An antibody facing this site on a response regulatory domain-containing protein from Alphaproteobacteria has a mixed surface to deal with. Acidic loops and an arginine sit alongside greasy methionines, leucines and a phenylalanine, and any charge buried there gives up its contact with water. The structures below are predictions, and each verdict on binding is computed from them, not measured.

The target: MSMILVVDDDPTVRMIAAEILTTAGHQVIEAADGDEALTLVAANAFDLVVLDMLMPNKDGLETIVELRRARPQIRILAISSGGRMDASQLLRMALVFGADETMAKPLRSEAFSEAVSRLLSRAGVEPDPKSVAAELSAAPGVRGRSF

The starting antibody Fv: VH: EVQLVQSGAEVKKPGASVKVSCKASGYRITLSIMYWVRQAPGQGLEWIGEILTVIDATNFNEKFKSRATLTVDTSTSTAYLELSSLRSEDTAVYYCARNSPLAYWGQGTLVTVSS VL: DIQMTQSPSSLSASVGDRVTITCKASQNIDSKLAWFQQKPGKAPKGLIRSASTLQSGVPSRFSGSGSGTDFTLTISSLQPEDFATYYCQQDKGSSLTFGQGTKVEIK

The two are predicted to dock like this:
Amino acid sequence: MSMILVVDDDPTVRMIAAEILTTAGHQVIEAADGDEALTLVAANAFDLVVLDMLMPNKDGLETIVELRRARPQIRILAISSGGRMDASQLLRMALVFGADETMAKPLRSEAFSEAVSRLLSRAGVEPDPKSVAAELSAAPGVRGRSF
Amino acid sequence: EVQLVQSGAEVKKPGASVKVSCKASGYRITLSIMYWVRQAPGQGLEWIGEILTVIDATNFNEKFKSRATLTVDTSTSTAYLELSSLRSEDTAVYYCARNSPLAYWGQGTLVTVSS
Amino acid sequence: DIQMTQSPSSLSASVGDRVTITCKASQNIDSKLAWFQQKPGKAPKGLIRSASTLQSGVPSRFSGSGSGTDFTLTISSLQPEDFATYYCQQDKGSSLTFGQGTKVEIK
Repeated sequence: MSMILVVDDDPTVRMIAAEILTTAGHQVIEAADGDEALTLVAANAFDLVVLDMLMPNKDGLETIVELRRARPQIRILAISSGGRMDASQLLRMALVFGADETMAKPLRSEAFSEAVSRLLSRAGVEPDPKSVAAELSAAPGVRGRSF
Repeated sequence: EVQLVQSGAEVKKPGASVKVSCKASGYRITLSIMYWVRQAPGQGLEWIGEILTVIDATNFNEKFKSRATLTVDTSTSTAYLELSSLRSEDTAVYYCARNSPLAYWGQGTLVTVSS
Repeated sequence: DIQMTQSPSSLSASVGDRVTITCKASQNIDSKLAWFQQKPGKAPKGLIRSASTLQSGVPSRFSGSGSGTDFTLTISSLQPEDFATYYCQQDKGSSLTFGQGTKVEIK
């Protein structure tokens, strides 16, 4: 069981995501924009944020920047349908600004559940110091995201 | 606090161009969509286009696509709409607005096109 | 483009009246509809996003409903400051389009 924040201005998207996640045994809190999300994150410990890229008041890219400043270890799954904007470009920029994974909308139940489980597994596993050193030695450039 | 402050009213002749500015404060202008909307006197609202600088993307209402240019100067946090080949029917108040839906609006810029 | 048709084009009402404005989309827009209020000489003000979610600071007498193609804005008890023009706007399609507006006038 993990505490997950779902951030999307579309109430249908929030409802679908919440149903999938609560069926998987997680606690879900919802927010309709980035400002609400940041307020909730300041007051609560979340394991994962599912974050829409295009929202009123504060868009997802601004929200990622502020989440990384406030909660460097929080996991972020960025989502977008794109609308008139290219969803692939928005999601690529989400990774550059610090999202852990991305997913295009509409959310497909199996793929969404798998991505969430993957992200929560990373949060729950403390790397062995020797294993982390080996990973860093084997990877080109700096360890972690280059974005 | 998010604020959008637009340039002052303009009077133009047919065939000229106009460039309306929209100075943004309270957020990073490059990370949010900036929308441009106009309203002719006594008429409804008409979308002109939008820009999202971080992905170098613009989208336009087809009606304006050949005449409108949207830019952002990131060093001054200022968005610009340039509309060329002006006609009398381009007389309108021009608004910048931010975010989906259009949550924050500039005060509007009246552009009058008359011979 | 997705056309947005508002009804009525204008209406007269008294303070305290229940006012209903409808907006019809030419094709399915899910819940991607917003409502705006505009007073003369002012920029529009957002009231409702995503068909039914009130914007911050909007009085609870405003409500929105609907999905798909048929949407409604309701003012449960009209106040003097509510006399204005109201617009719906869709954000599903390749173009962002507005309804033609509904003027709410004092009777």

Numbering runs sequentially along each chain. Antibody residues carry VH or VL, and unlabelled ones are the target's. Each step alters the template, the best design so far.

We begin with VL Ser31Tyr, at a CDR-L1 serine with no steady target contact. In this variant, the predicted interaction is strengthened, and it becomes the template. The tyrosine hydrogen-bonds to Asp9 and lies against Asp9, Asp10 and Pro11. Its length probably lets it reach a loop that serine cannot.

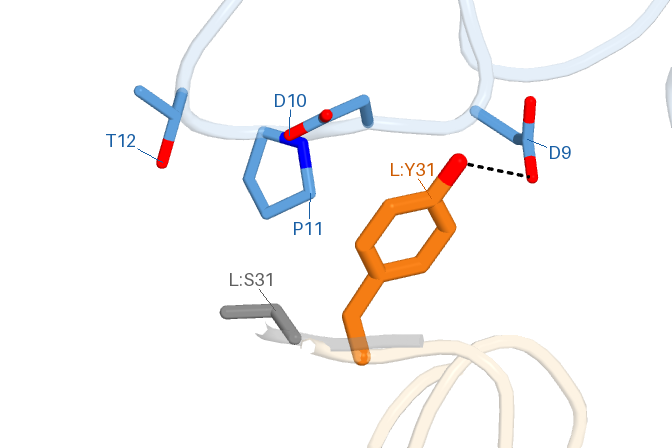
VL Ser31Tyr by Asp9, Asp10 and Pro11, with the old side chain gray, the new one orange and target residues blue. The close-ups each come from a single predicted structure, whose polar contacts are dashed; the discussion ignores those that don't recur across predictions.

VH Thr30Phe replaces a CDR-H1 threonine that also lacks a steady contact. The variant is predicted to bind about as tightly as the template, which stays. The ring only grazes Phe97, apparently too little to matter.

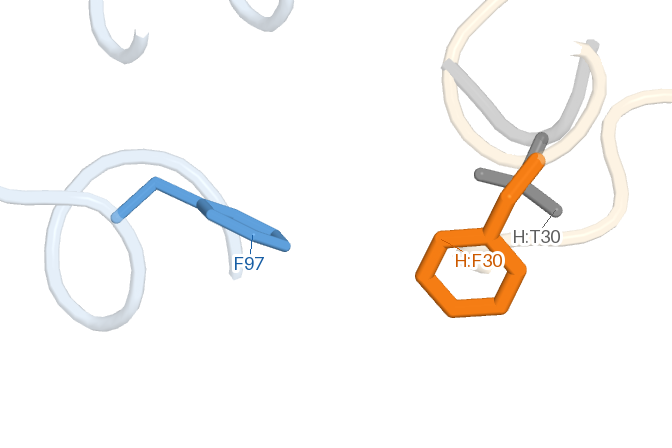
VH Thr30Phe near Phe97.

Next, VH Tyr35Trp comes with VL Ser50Lys. The tyrosine brushes Arg84, and the CDR-L2 serine brushes Asp9 and Pro56. The computed verdict is much weaker binding, so both changes are dropped. The tryptophan still only skims Arg84, while the lysine forms salt bridges with Asp8, Asp9 and Asp52 but lies close to Lys105. The pose shifts and VH Asn99 loses Asn57, so the new bridges may come at the expense of the overall fit.

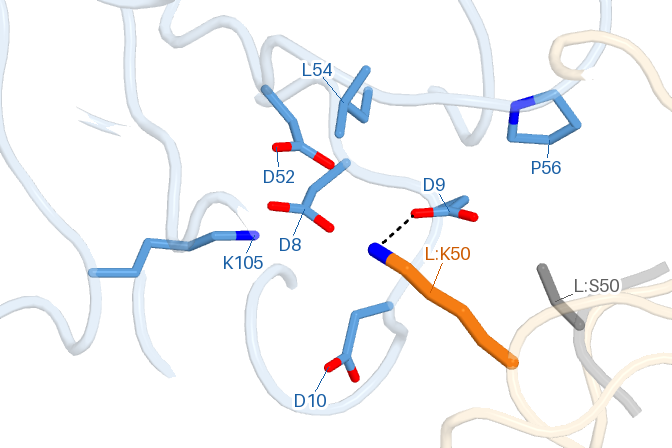
VL Ser50Lys with Asp8, Asp9, Asp52 and Lys105.

VL Tyr31Glu and VL Leu96Lys replace the tyrosine on the Asp9 loop and a CDR-L3 leucine resting against Arg84. The modelled interaction is greatly weakened, and the template stands. No reliable pose emerges, though each change would plausibly set like charges side by side.

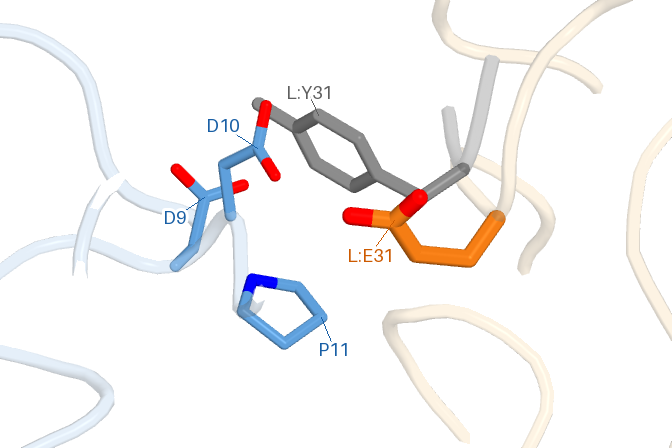
VL Tyr31Glu by Asp9, Asp10 and Pro11.

VH Glu50Lys is paired with VH Ser100Ile. The CDR-H2 glutamate bridges to Arg84 and touches Met85; the CDR-H3 serine lightly meets Met55, Pro56 and Asn57. This variant is expected to bind far less tightly and is discarded. Its pose is too uncertain to read. Reversing the charge beside Arg84 is the natural suspect, but the isoleucine may contribute.

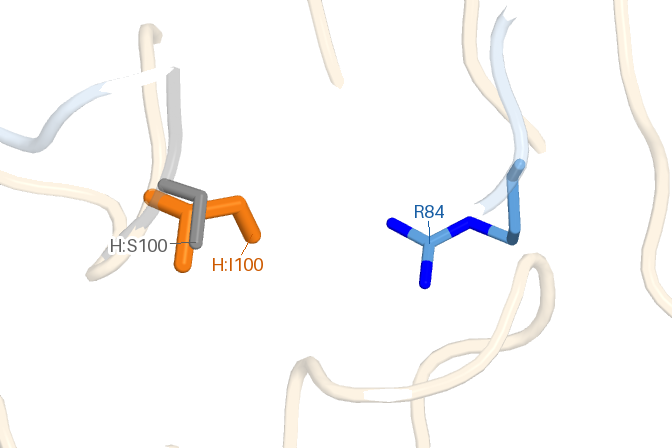
VH Ser100Ile, with the variant laid onto the earlier design's pose and Arg84 drawn.

The following step combines VH Arg28Asn, at a CDR-H1 arginine skimming Glu62 and Val65, with VH Ser100Lys at that same serine. Predicted binding improves, and both changes enter the template. The asparagine makes no steady contact. The lysine lies along Met55 and Pro56, and its backbone hydrogen-bonds to that of Asn57. Its long chain may fill space there, and losing the arginine, near Arg69 in the starting design, may ease repulsion.

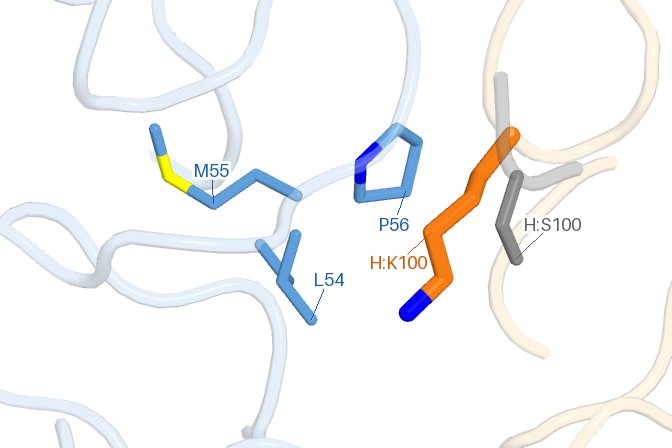
VH Ser100Lys beside Leu54, Met55 and Pro56.

VH Arg98Lys and VL Arg49Val replace two arginines. The first, in CDR-H3, bridges to Glu62; the second, in the framework, bridges to Asp33 and touches Pro56 and Asn57. The computed interaction is strengthened, and both changes are carried forward. The lysine keeps the Glu62 bridge, while the valine retains only Pro56. VH Asn99 trades its hydrogen bond to Asn57 for one to Asp59, and VH Lys100 gains a salt bridge to Asp9. Smaller side chains may let CDR-H3 settle, though neither change can take the credit alone.

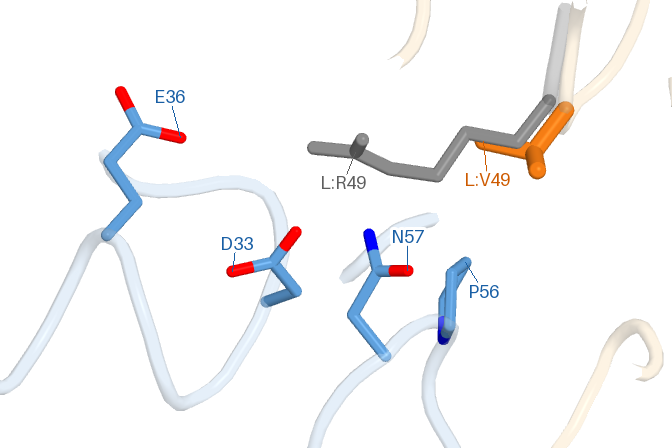
VL Arg49Val with Asp33, Pro56 and Asn57.

VL Ser94Asn alters a CDR-L3 serine at the fringe of Arg84. Predicted binding is about level with the template, which is kept. The asparagine's contact is just as faint.

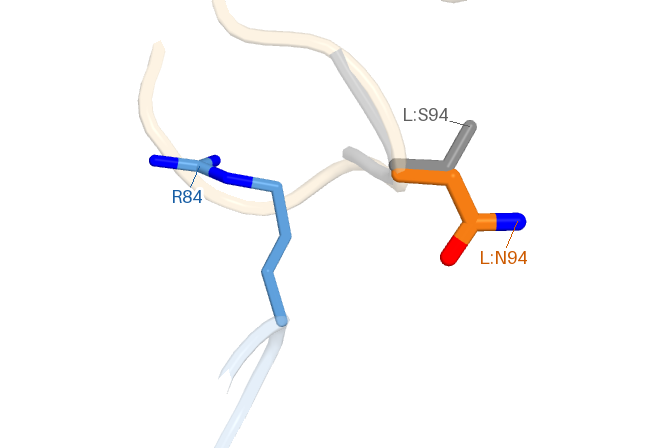
VL Ser94Asn near Arg84.

VH Lys98Tyr and VH Ala103Glu change the partner of Glu62 and a CDR-H3 alanine grazing Asn57. The modelled call is weaker binding, so neither is adopted. The tyrosine offers Glu62 a hydrogen bond in place of a salt bridge, the glutamate hardly reaches Asn57, and VH Lys100 loses Asp9. A more negative loop probably suits this acidic patch less well.

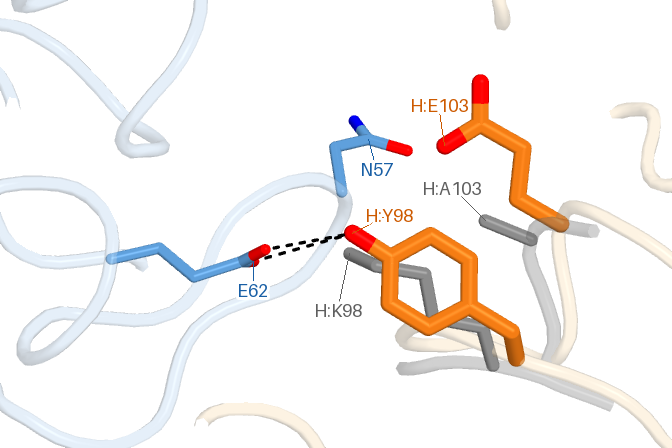
VH Lys98Tyr and VH Ala103Glu with Asn57 and Glu62.

VH Tyr27His swaps a CDR-H1 ring that leans on Glu62. The predicted interaction is greatly weakened, and the tyrosine stays. Histidine makes no steady contact, and VH Asn99 exchanges Asp59 for Asn57 and Glu62. One lost contact hardly explains so large a drop; the tyrosine may also support the surrounding loops.

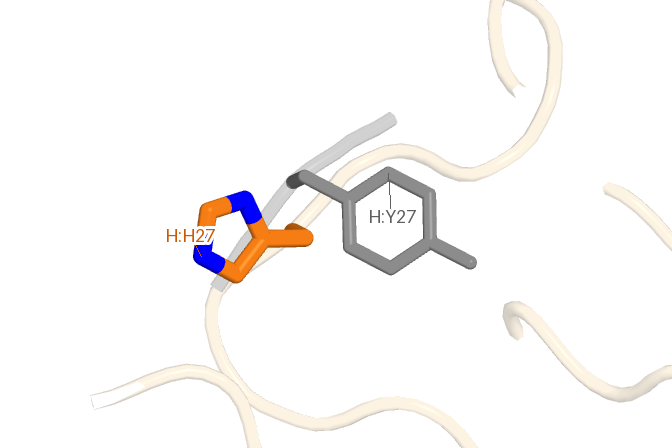
VH Tyr27His, with the old binder laid onto the new pose and no target residue close enough to draw.

Then come VH Ser32Tyr, at a CDR-H1 serine just touching Asp59 and Glu62, and VH Asn59Leu, at a CDR-H2 asparagine hydrogen-bonded to the Arg84 backbone. The variant is predicted to bind far less tightly and is set aside. The tyrosine meets Lys58 and Asp59 and hydrogen-bonds to Glu62, but the VH Lys98 bridge and VH Asn99 bond to Asp59 vanish, perhaps crowded out. The leucine touches Arg84 and Met85 but cannot replace the asparagine's hydrogen bond.

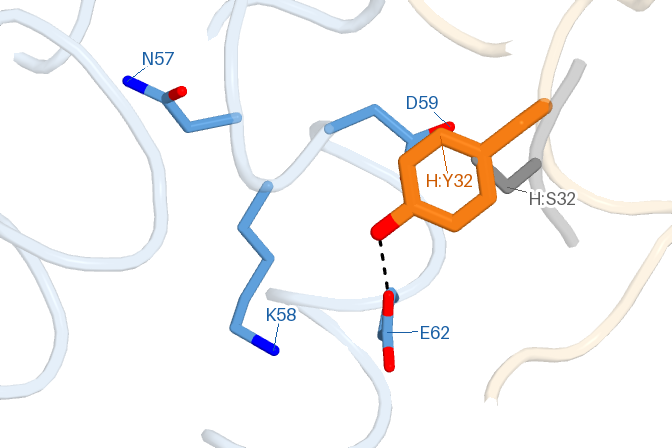
VH Ser32Tyr among Lys58, Asp59 and Glu62.

VH Leu52Ile and VL Tyr31Ala alter a CDR-H2 leucine against Met85 and the tyrosine on the Asp9 loop. Computed binding falls sharply, leaving the template in place. The isoleucine still meets Met85, but VH Val54 loses Met93 and VH Ile55 loses Met85. The alanine has no steady contact. Given the first step, removing the tyrosine likely accounts for part of the loss.

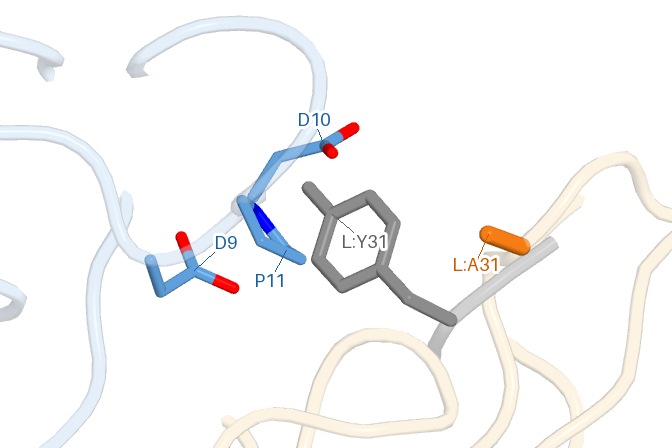
VL Tyr31Ala by Asp9, Asp10 and Pro11.

VL Asp91Asn neutralizes a CDR-L3 aspartate that bridges to Arg84. The modelled interaction is weakened, so the aspartate remains. Asparagine still hydrogen-bonds to Arg84 and is nearly the same shape, which suggests that the charge itself matters.

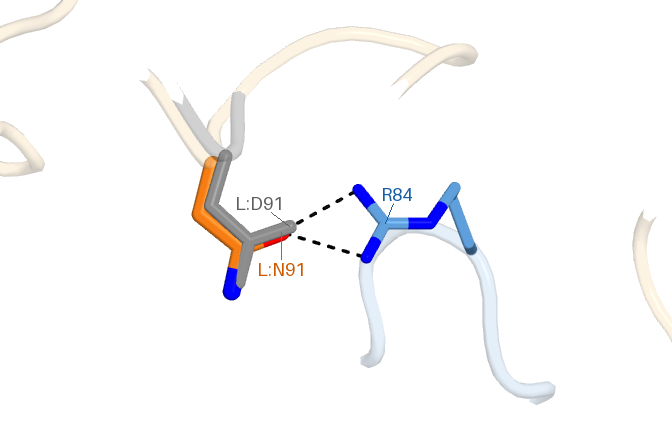
VL Asp91Asn beside Arg84.

VL Ser50Asp and VL Leu96Asn replace a serine brushing Asp9 and Pro56 and a leucine that now only skims Arg84. The variant is expected to bind far less tightly and is not kept. The aspartate presses against Asp9, probably repelling it. The asparagine stays marginal, and the framework's VH Trp47 loses Arg84.

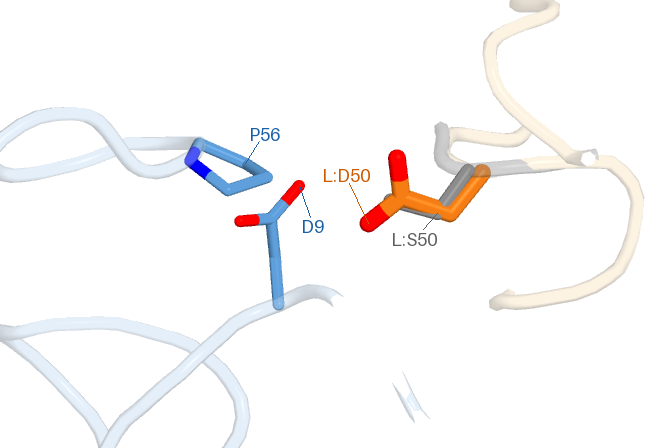
VL Ser50Asp near Asp9 and Pro56.

The best design carries VH Arg28Asn, VH Arg98Lys, VH Ser100Lys, VL Ser31Tyr and VL Arg49Val. Its interface is modelled with confidence, and its predicted binding is far better than at the start.

The final sequence: VH: EVQLVQSGAEVKKPGASVKVSCKASGYNITLSIMYWVRQAPGQGLEWIGEILTVIDATNFNEKFKSRATLTVDTSTSTAYLELSSLRSEDTAVYYCAKNKPLAYWGQGTLVTVSS VL: DIQMTQSPSSLSASVGDRVTITCKASQNIDYKLAWFQQKPGKAPKGLIVSASTLQSGVPSRFSGSGSGTDFTLTISSLQPEDFATYYCQQDKGSSLTFGQGTKVEIK

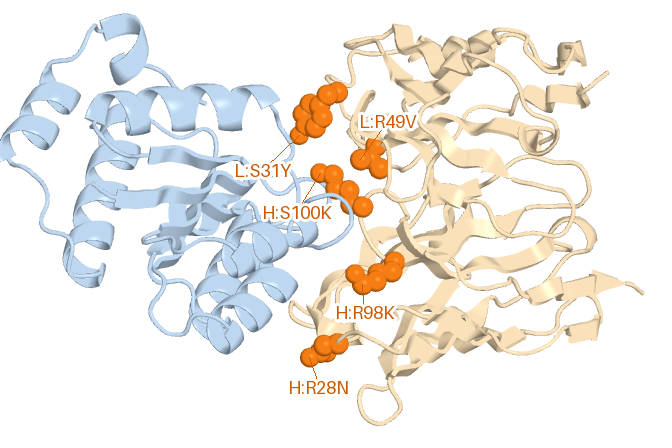
The final complex, target pale blue and binder pale orange, with side chains that differ from the start as orange spheres.

The predictions favor matching this target patch by patch. Arg84 wants acids, supplied by VH Glu50 and VL Asp91, with VH Asn59 bonding to its backbone. The acidic side suits lysines at VH 98 and VH 100, facing Glu62 and Asp9, and tyrosines at VH 27 and VL 31. The greasy stretch through Met85, Leu90, Met93 and Phe97 is covered by aliphatic VH Leu31, Ile33, Leu52, Val54 and Ile55, while a small nonpolar residue suffices at VL 49 against Pro56.

They argue against removing either tyrosine or neutralizing VL Asp91. Less certainly, since these changes came in pairs, they disfavor like charges facing Asp9 or Arg84, either charge at VL 50, polar residues at VL 96 and bulk at VH 32. A new contact seems worthwhile only when the existing fit survives it.